Side-chain swaps in a minibinder against an Oceanospirillaceae protein

The target is a putative nucleoprotein/polynucleotide-associated enzyme from Oceanospirillaceae.

Target sequence: MAGSLKDQLLNMGLVDKKKAKQAETEKRQQKKKASKARKSGQAVVDEQAEKQQQLEQQRKAKQEKDRELNRQRDEERRNREIEAQCRQMINQHHIALPKDGEVAYNFVYDKKVKTLYVDDTLQGQLIRGQLAIAVLEEKFYLLPDLFAEKIEQRIPDYVIRIEPEEEPDEDDPYADYKIPDDLMW

Starting minibinder: SNETPAERRERLAMIERLKGRLVRAQSLYAKILNVAREHGKPTRNREEVMRVMIEELQEKIAELEAQQ

Computed backbone of the complex, before any changes:
Amino acid sequence: MAGSLKDQLLNMGLVDKKKAKQAETEKRQQKKKASKARKSGQAVVDEQAEKQQQLEQQRKAKQEKDRELNRQRDEERRNREIEAQCRQMINQHHIALPKDGEVAYNFVYDKKVKTLYVDDTLQGQLIRGQLAIAVLEEKFYLLPDLFAEKIEQRIPDYVIRIEPEEEPDEDDPYADYKIPDDLMW
Amino acid sequence: SNETPAERRERLAMIERLKGRLVRAQSLYAKILNVAREHGKPTRNREEVMRVMIEELQEKIAELEAQQ
Repeated sequence: MAGSLKDQLLNMGLVDKKKAKQAETEKRQQKKKASKARKSGQAVVDEQAEKQQQLEQQRKAKQEKDRELNRQRDEERRNREIEAQCRQMINQHHIALPKDGEVAYNFVYDKKVKTLYVDDTLQGQLIRGQLAIAVLEEKFYLLPDLFAEKIEQRIPDYVIRIEPEEEPDEDDPYADYKIPDDLMW
Repeated sequence: SNETPAERRERLAMIERLKGRLVRAQSLYAKILNVAREHGKPTRNREEVMRVMIEELQEKIAELEAQQ
């Protein structure tokens, strides 16, 4: 109905009369210009100007497309550089797990329970928040909190934060409630 | 479903084993929550680990029960 409503409003005598007069005036001016251009070559100039405008429009569109592609390549290169920085920090600063670690440290990653085998010293540092866990290609690495913070600022998904817990001064109240390995499936 | 009788028996046996693990996980979770309340200490990592473990078991059991 929008076209029909517009036609009704434009077909009211006052609006149609004004627009028809404007269109007739423009038609006469264009006819006058065309007659002069045929005698002086002006019609060729008008066609060249319209063709030039179309070519410029196509050139601007191509330039905008090329700028977008370049911006995408630059962003991808920058992202790869950031990933390389994080990988290097993990490789250089991770703390080696003890070969004979007897303490199972459980944590959640990607909605699944994961386990690192550590010693009592590393477990305490993890609980207190002095160490964090970095993820690189589905492998887990212990990092001092300082470097984990730097990595998290760059790629948050590379760092798993475990909220620090206060430990009692005496005995661990959870010592009898360790998660058995046979509950893992 | 084109499940054979032997495959069905194995599936039902696995469901029973996982249900046993689920009961033990839920009991341990309740004990961990009680210790946290008694000591007034947050156990957020232990609670999260147990909650996720229970969810994983429930999802696997539901997946096996949904097979024909």

All structures and effects on binding described here come from computer predictions, not from laboratory measurements.

The first mutant carries Arg46Trp and is predicted to diminish binding sharply relative to the starting design, our reference until something outranks it. The arginine, in the binder's second helix, rests against target Tyr174. With tryptophan the binder cannot be placed reliably, perhaps because a rigid double ring fits poorly where a flexible chain lay.

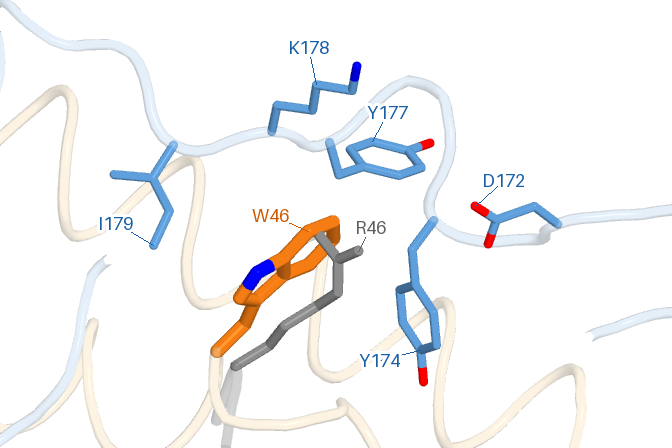
Arg46Trp, with the old side chain in gray, the new one in orange, and target residues including Tyr174 and Tyr177 in blue. Dashes in these pictures mark polar contacts in a single prediction; the description keeps to bonds found in a majority of the models.

Pairing Asn45Leu with Lys60Phe is expected to hurt badly. In the reference, Asn45 hydrogen-bonds to the backbone of target Asn106, and Lys60 lies against target Trp185. Leucine's side chain cannot make that bond, but with two swaps and no trustworthy model of the complex, the cause stays open.

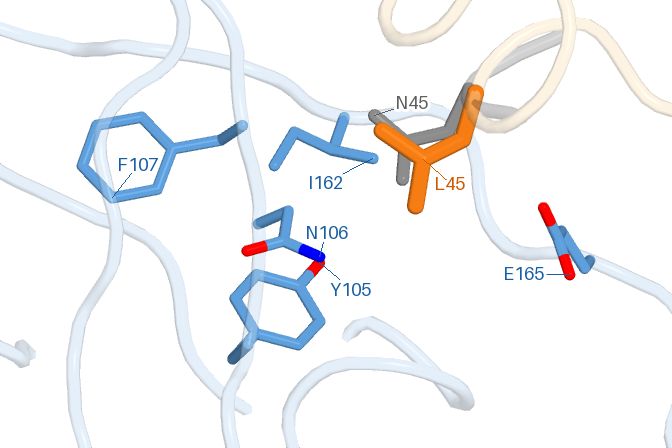
Asn45Leu beside target Asn106, Phe107 and Ile162.

With Leu28Tyr and Glu56Tyr, the modelled interface deteriorates severely. Leu28, in the binder's first helix, normally meets target Tyr177 and Ile179, while Glu56 meets target Lys112 and Trp185. Either new ring might crowd its neighbors, though the mutant's placement is too uncertain to tell.

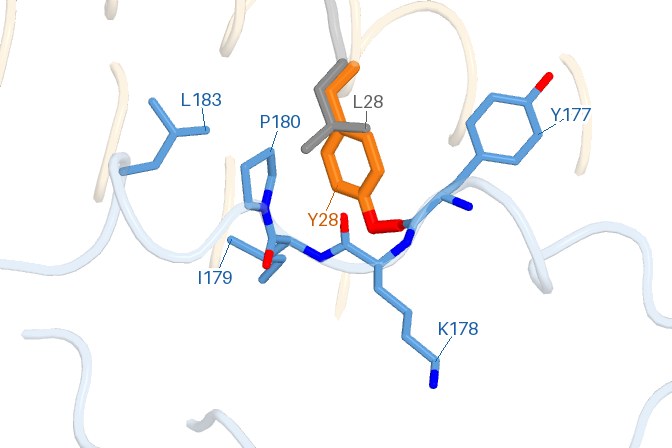
Leu28Tyr near target Tyr177, Ile179 and Pro180.

Together, Arg24Lys, Lys31Arg and Lys60Ala are predicted to be very harmful. The original residues supply, respectively, a salt bridge to target Asp182 and packing against target Tyr177 and Trp185. The first two swaps keep the charge but alter its reach and shape, and the third removes most of a side chain. No dependable complex emerges to show which matters.

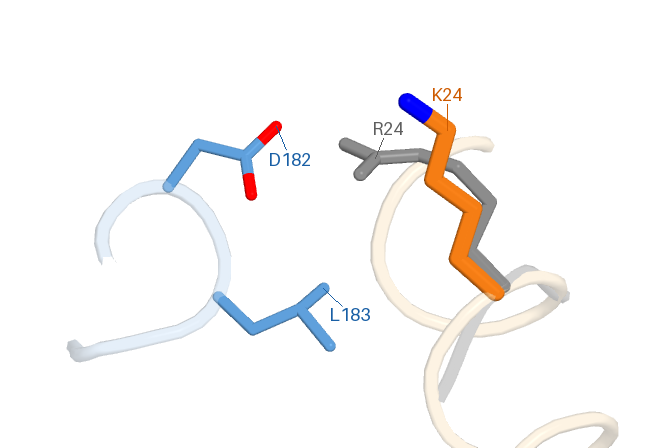
Arg24Lys next to target Asp182 and Leu183.

Arg44Lys is predicted to be harmless, with no clear gain, so the reference stays. Either side chain, early in the second helix, forms a salt bridge with target Glu163, suggesting that positive charge is what counts here.

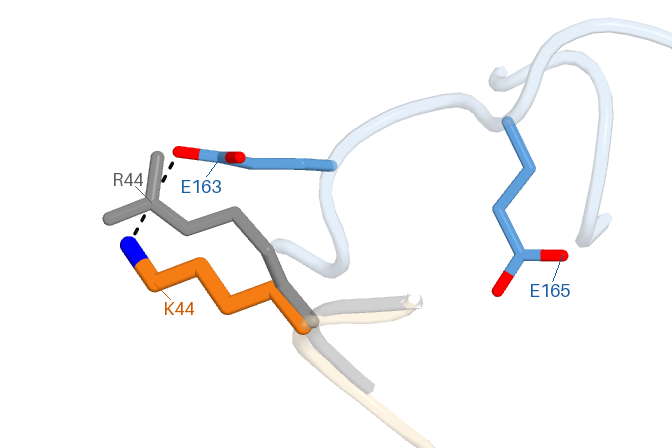
Arg44Lys with target Glu163 and Glu165.

Val49Leu is expected to hurt greatly. This second-helix valine nestles among target Asn106, Phe107, Val113 and Ile179. Leucine is also hydrophobic, yet it yields no credible bound arrangement, so its extra length and different branching may be a poor fit.

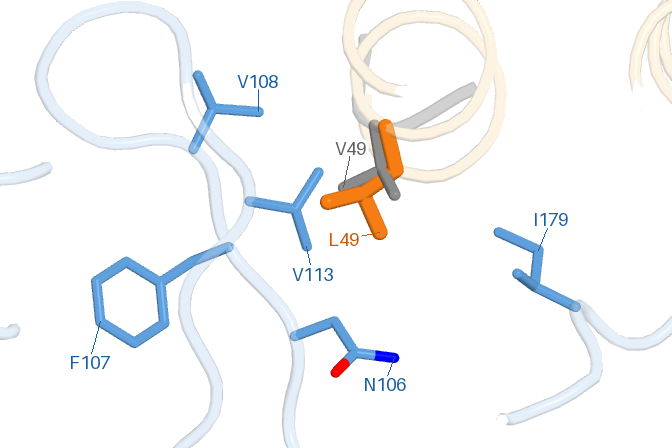
Val49Leu among target Asn106, Phe107, Val113 and Ile179.

Arg21Asn is predicted to boost binding, and this mutant becomes the reference. From the first helix, arginine hydrogen-bonds to the backbone of target Asp182. Asparagine keeps that bond, adds another to the backbone of target Leu183 and packs against that residue. A short amide seems well matched to the exposed backbone of the target's tail.

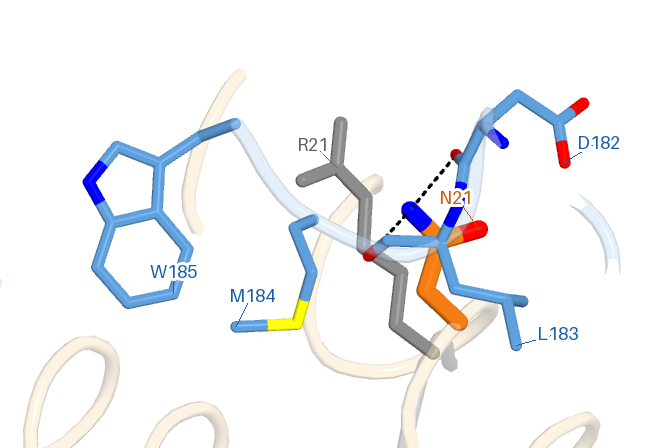
Arg21Asn alongside target Asp182, Leu183, Met184 and Trp185.

With Lys31Gly, Ile32Val and Thr43Arg, the modelled interface improves, and all three are carried forward. Gly31 largely gives up target Tyr177, while Val32 picks it up and retains target Tyr174. In the loop between the binder's helices, Arg43 keeps threonine's contact with that same Tyr174 and adds salt bridges to target Glu165 and Asp172. Matching this acidic patch plausibly explains the gain, although no swap is tested alone.

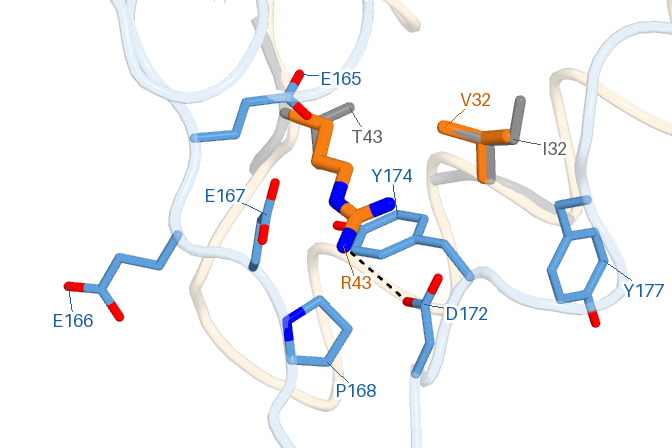
Thr43Arg and Ile32Val with target Glu165, Asp172, Tyr174 and Tyr177.

Combining Asn45Met with Arg46Val is predicted to diminish binding greatly. Methionine touches target Tyr105 and Ile162 but forfeits the hydrogen bond to target Asn106. Arg46, which now bonds to the backbone of target Tyr174 and Tyr177, gives way to a valine with no lasting contact. Binder Arg44 also loses its salt bridge. Hydrophobic side chains appear to be poor substitutes for these polar anchors.

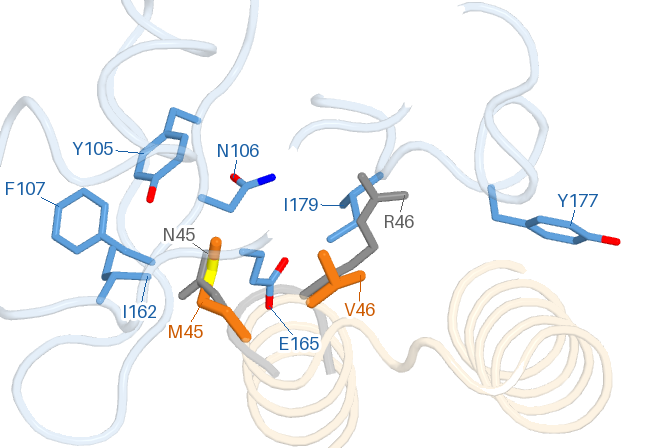
Asn45Met and Arg46Val near target Tyr105, Asn106, Ile162 and Tyr177.

Ala25Ile and His39Thr are jointly expected to help, and both enter the reference. Isoleucine settles against target Leu183, which alanine only grazes, while threonine preserves histidine's contact with target Pro173. Binder Met14 and Arg17 now reach target Met184, Asn21 shifts its hydrogen bonding to that residue's backbone, and binder Leu18 leaves target Trp185. Better packing along the tail may be responsible, but the swaps cannot be separated.

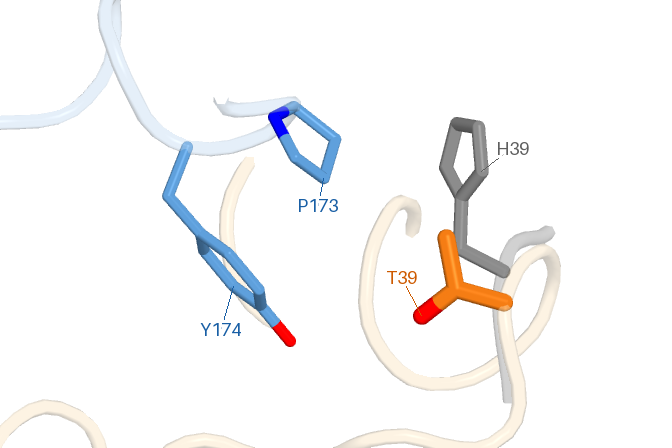
His39Thr beside target Pro173 and Tyr174.

When Gly31Asn, Val52Trp and Glu56Ile are combined, the modelled interface deteriorates. In the reference, Val52 sits on target Val108, Lys112 and Val113, and Glu56 hydrogen-bonds to target Trp185 and the Val113 backbone. The mutant docks differently, with Asn31 on target Pro164, Trp52 on target Ile179 and Ile56 on target Met184. Added bulk or lost hydrogen bonds could each displace the helix from the target's strands.

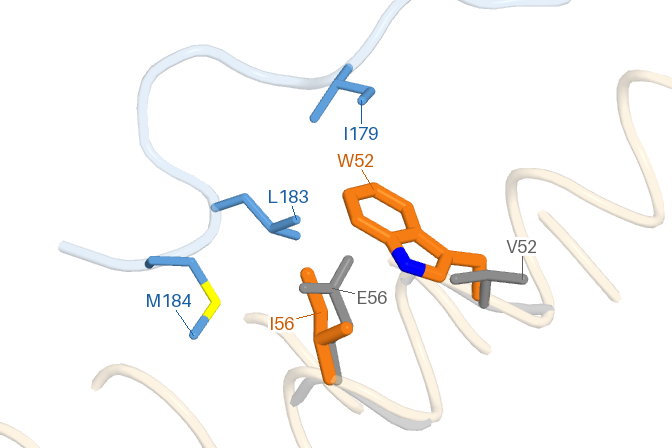
Glu56Ile and Val52Trp near target Ile179, Leu183 and Met184, with the old binder overlaid on the new pose.

The mutant bearing Lys41Tyr, Val49Leu and Glu56Leu is predicted to diminish binding steeply. Tyr41 keeps a backbone bond to target Tyr174 but lacks lysine's salt bridge to target Glu166. Leu56 trades glutamate's hydrogen bonds for packing on target Lys111 and Met184. Leu49 holds valine's contacts and adds target Ile179, though its earlier result alone warns against reading that as a better fit.

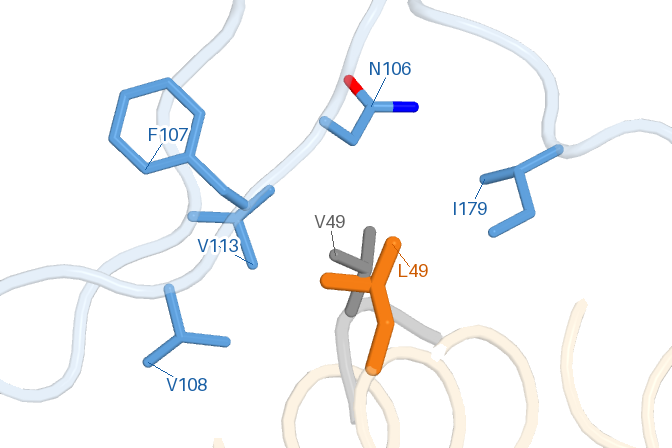
Val49Leu with target Phe107, Val108, Val113 and Ile179.

Met53Ile is expected to hurt. Methionine extends from the second helix to target Val113, Ile179 and Trp185, whereas isoleucine reaches only the last two. The longer, unbranched chain probably serves to bridge the target's strand and tail.

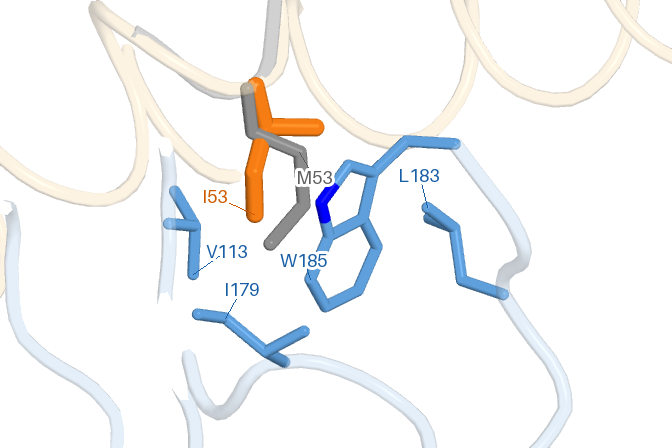
Met53Ile among target Val113, Ile179 and Trp185.

As a set, Ala36Arg, Arg44Glu and Glu56Tyr are predicted to be very harmful. Binder position 36 loses its backbone bond to target Tyr174. Glu44 abandons the salt bridge with target Glu163, presumably repelled by the like charge. Tyr56 lies against target Val113 and Trp185 without glutamate's hydrogen bonds. Any of these losses could contribute.

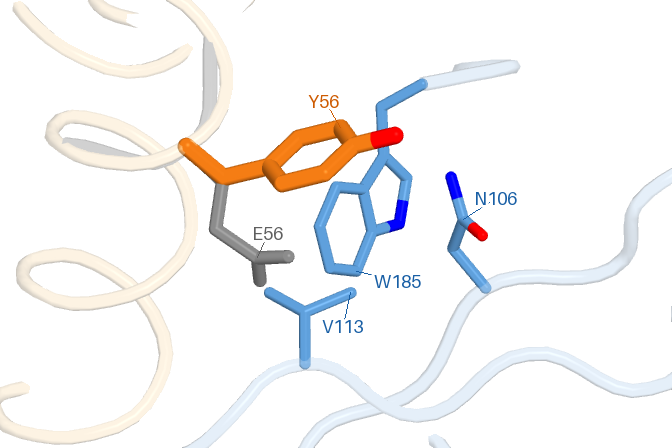
Glu56Tyr near target Asn106, Val113 and Trp185, with the old binder overlaid on the new pose.

Val23Ala leaves predicted binding essentially unchanged and is not kept. Neither side chain at this first-helix position makes lasting contact with the target, which likely explains the tolerance.

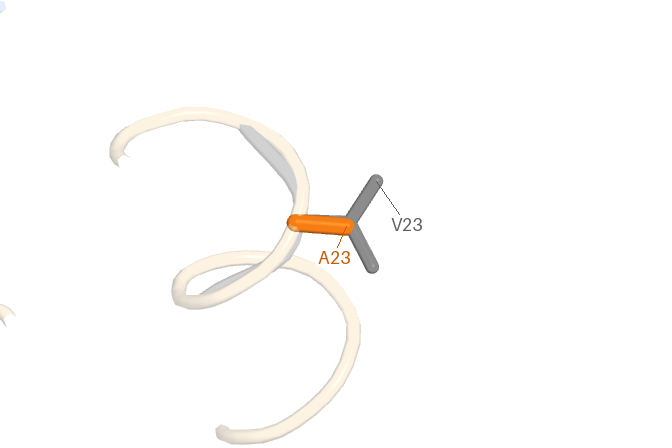
Val23Ala, with no target residue near enough to be drawn.

With Thr39Asn and Glu56Asp, the modelled interface deteriorates. Asn39 only brushes target Pro173, where threonine sits snugly. Asp56 forms a salt bridge with target Lys112 but loses the hydrogen bonds to target Val113 and Trp185. Glutamate's length may therefore matter beyond its charge, although the accompanying swap clouds the comparison.

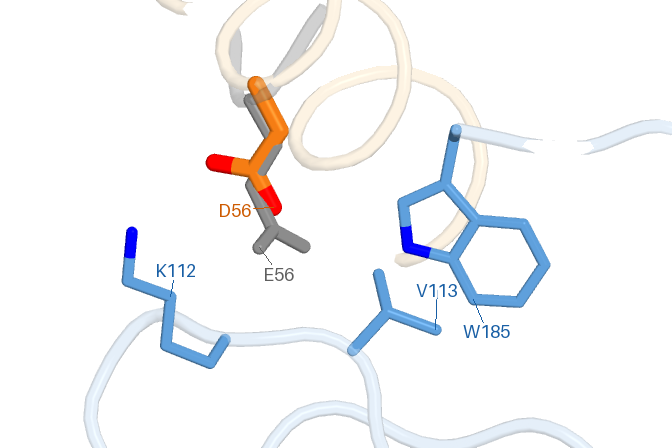
Glu56Asp beside target Lys112, Val113 and Trp185.

The best design overall carries Arg21Asn, Ala25Ile, Lys31Gly, Ile32Val, His39Thr and Thr43Arg. It ranks far above the start in predicted binding, and its interface is modelled with confidence.

Final sequence: SNETPAERRERLAMIERLKGNLVRIQSLYAGVLNVARETGKPRRNREEVMRVMIEELQEKIAELEAQQ

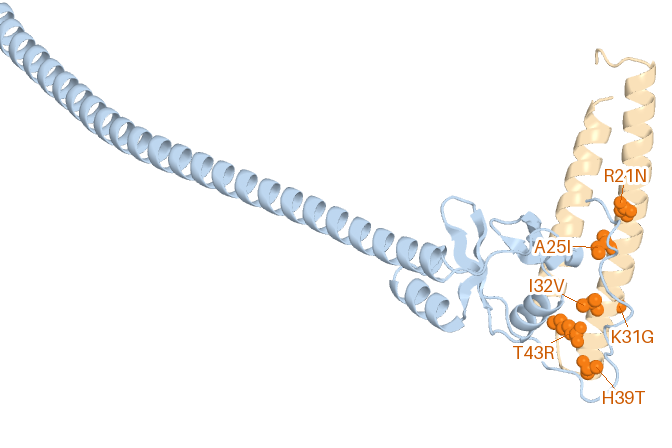
The final complex, with the target in pale blue, the binder in pale orange, and side chains that differ from the start as orange spheres.

The predictions favor a binder that holds both the target's strands and its long terminal loop. Facing the strands, they favor closely fitting hydrophobic side chains: valines at binder positions 49 and 52, and methionine at 53. Along the loop, binder Ile25, Leu28, Val32, Val35 and Thr39 cover target Pro173, Tyr174, Tyr177, Pro180 and Leu183. Positive charges at binder positions 24, 41, 43 and 44 meet the target's acidic residues, with lysine serving as well as arginine at 44. Binder Asn21, Asn45, Arg46 and Glu56 supply hydrogen bonds to the target's backbone.

The clearest things to avoid, each tested alone, are tryptophan at binder position 46, leucine at 49 and isoleucine at 53. Combined swaps also argue, less directly, against replacing binder Asn45 or Glu56, or reversing the charge at 44. Overall, the predictions favor keeping polar anchors and matching side-chain shape over trading either for hydrophobic bulk.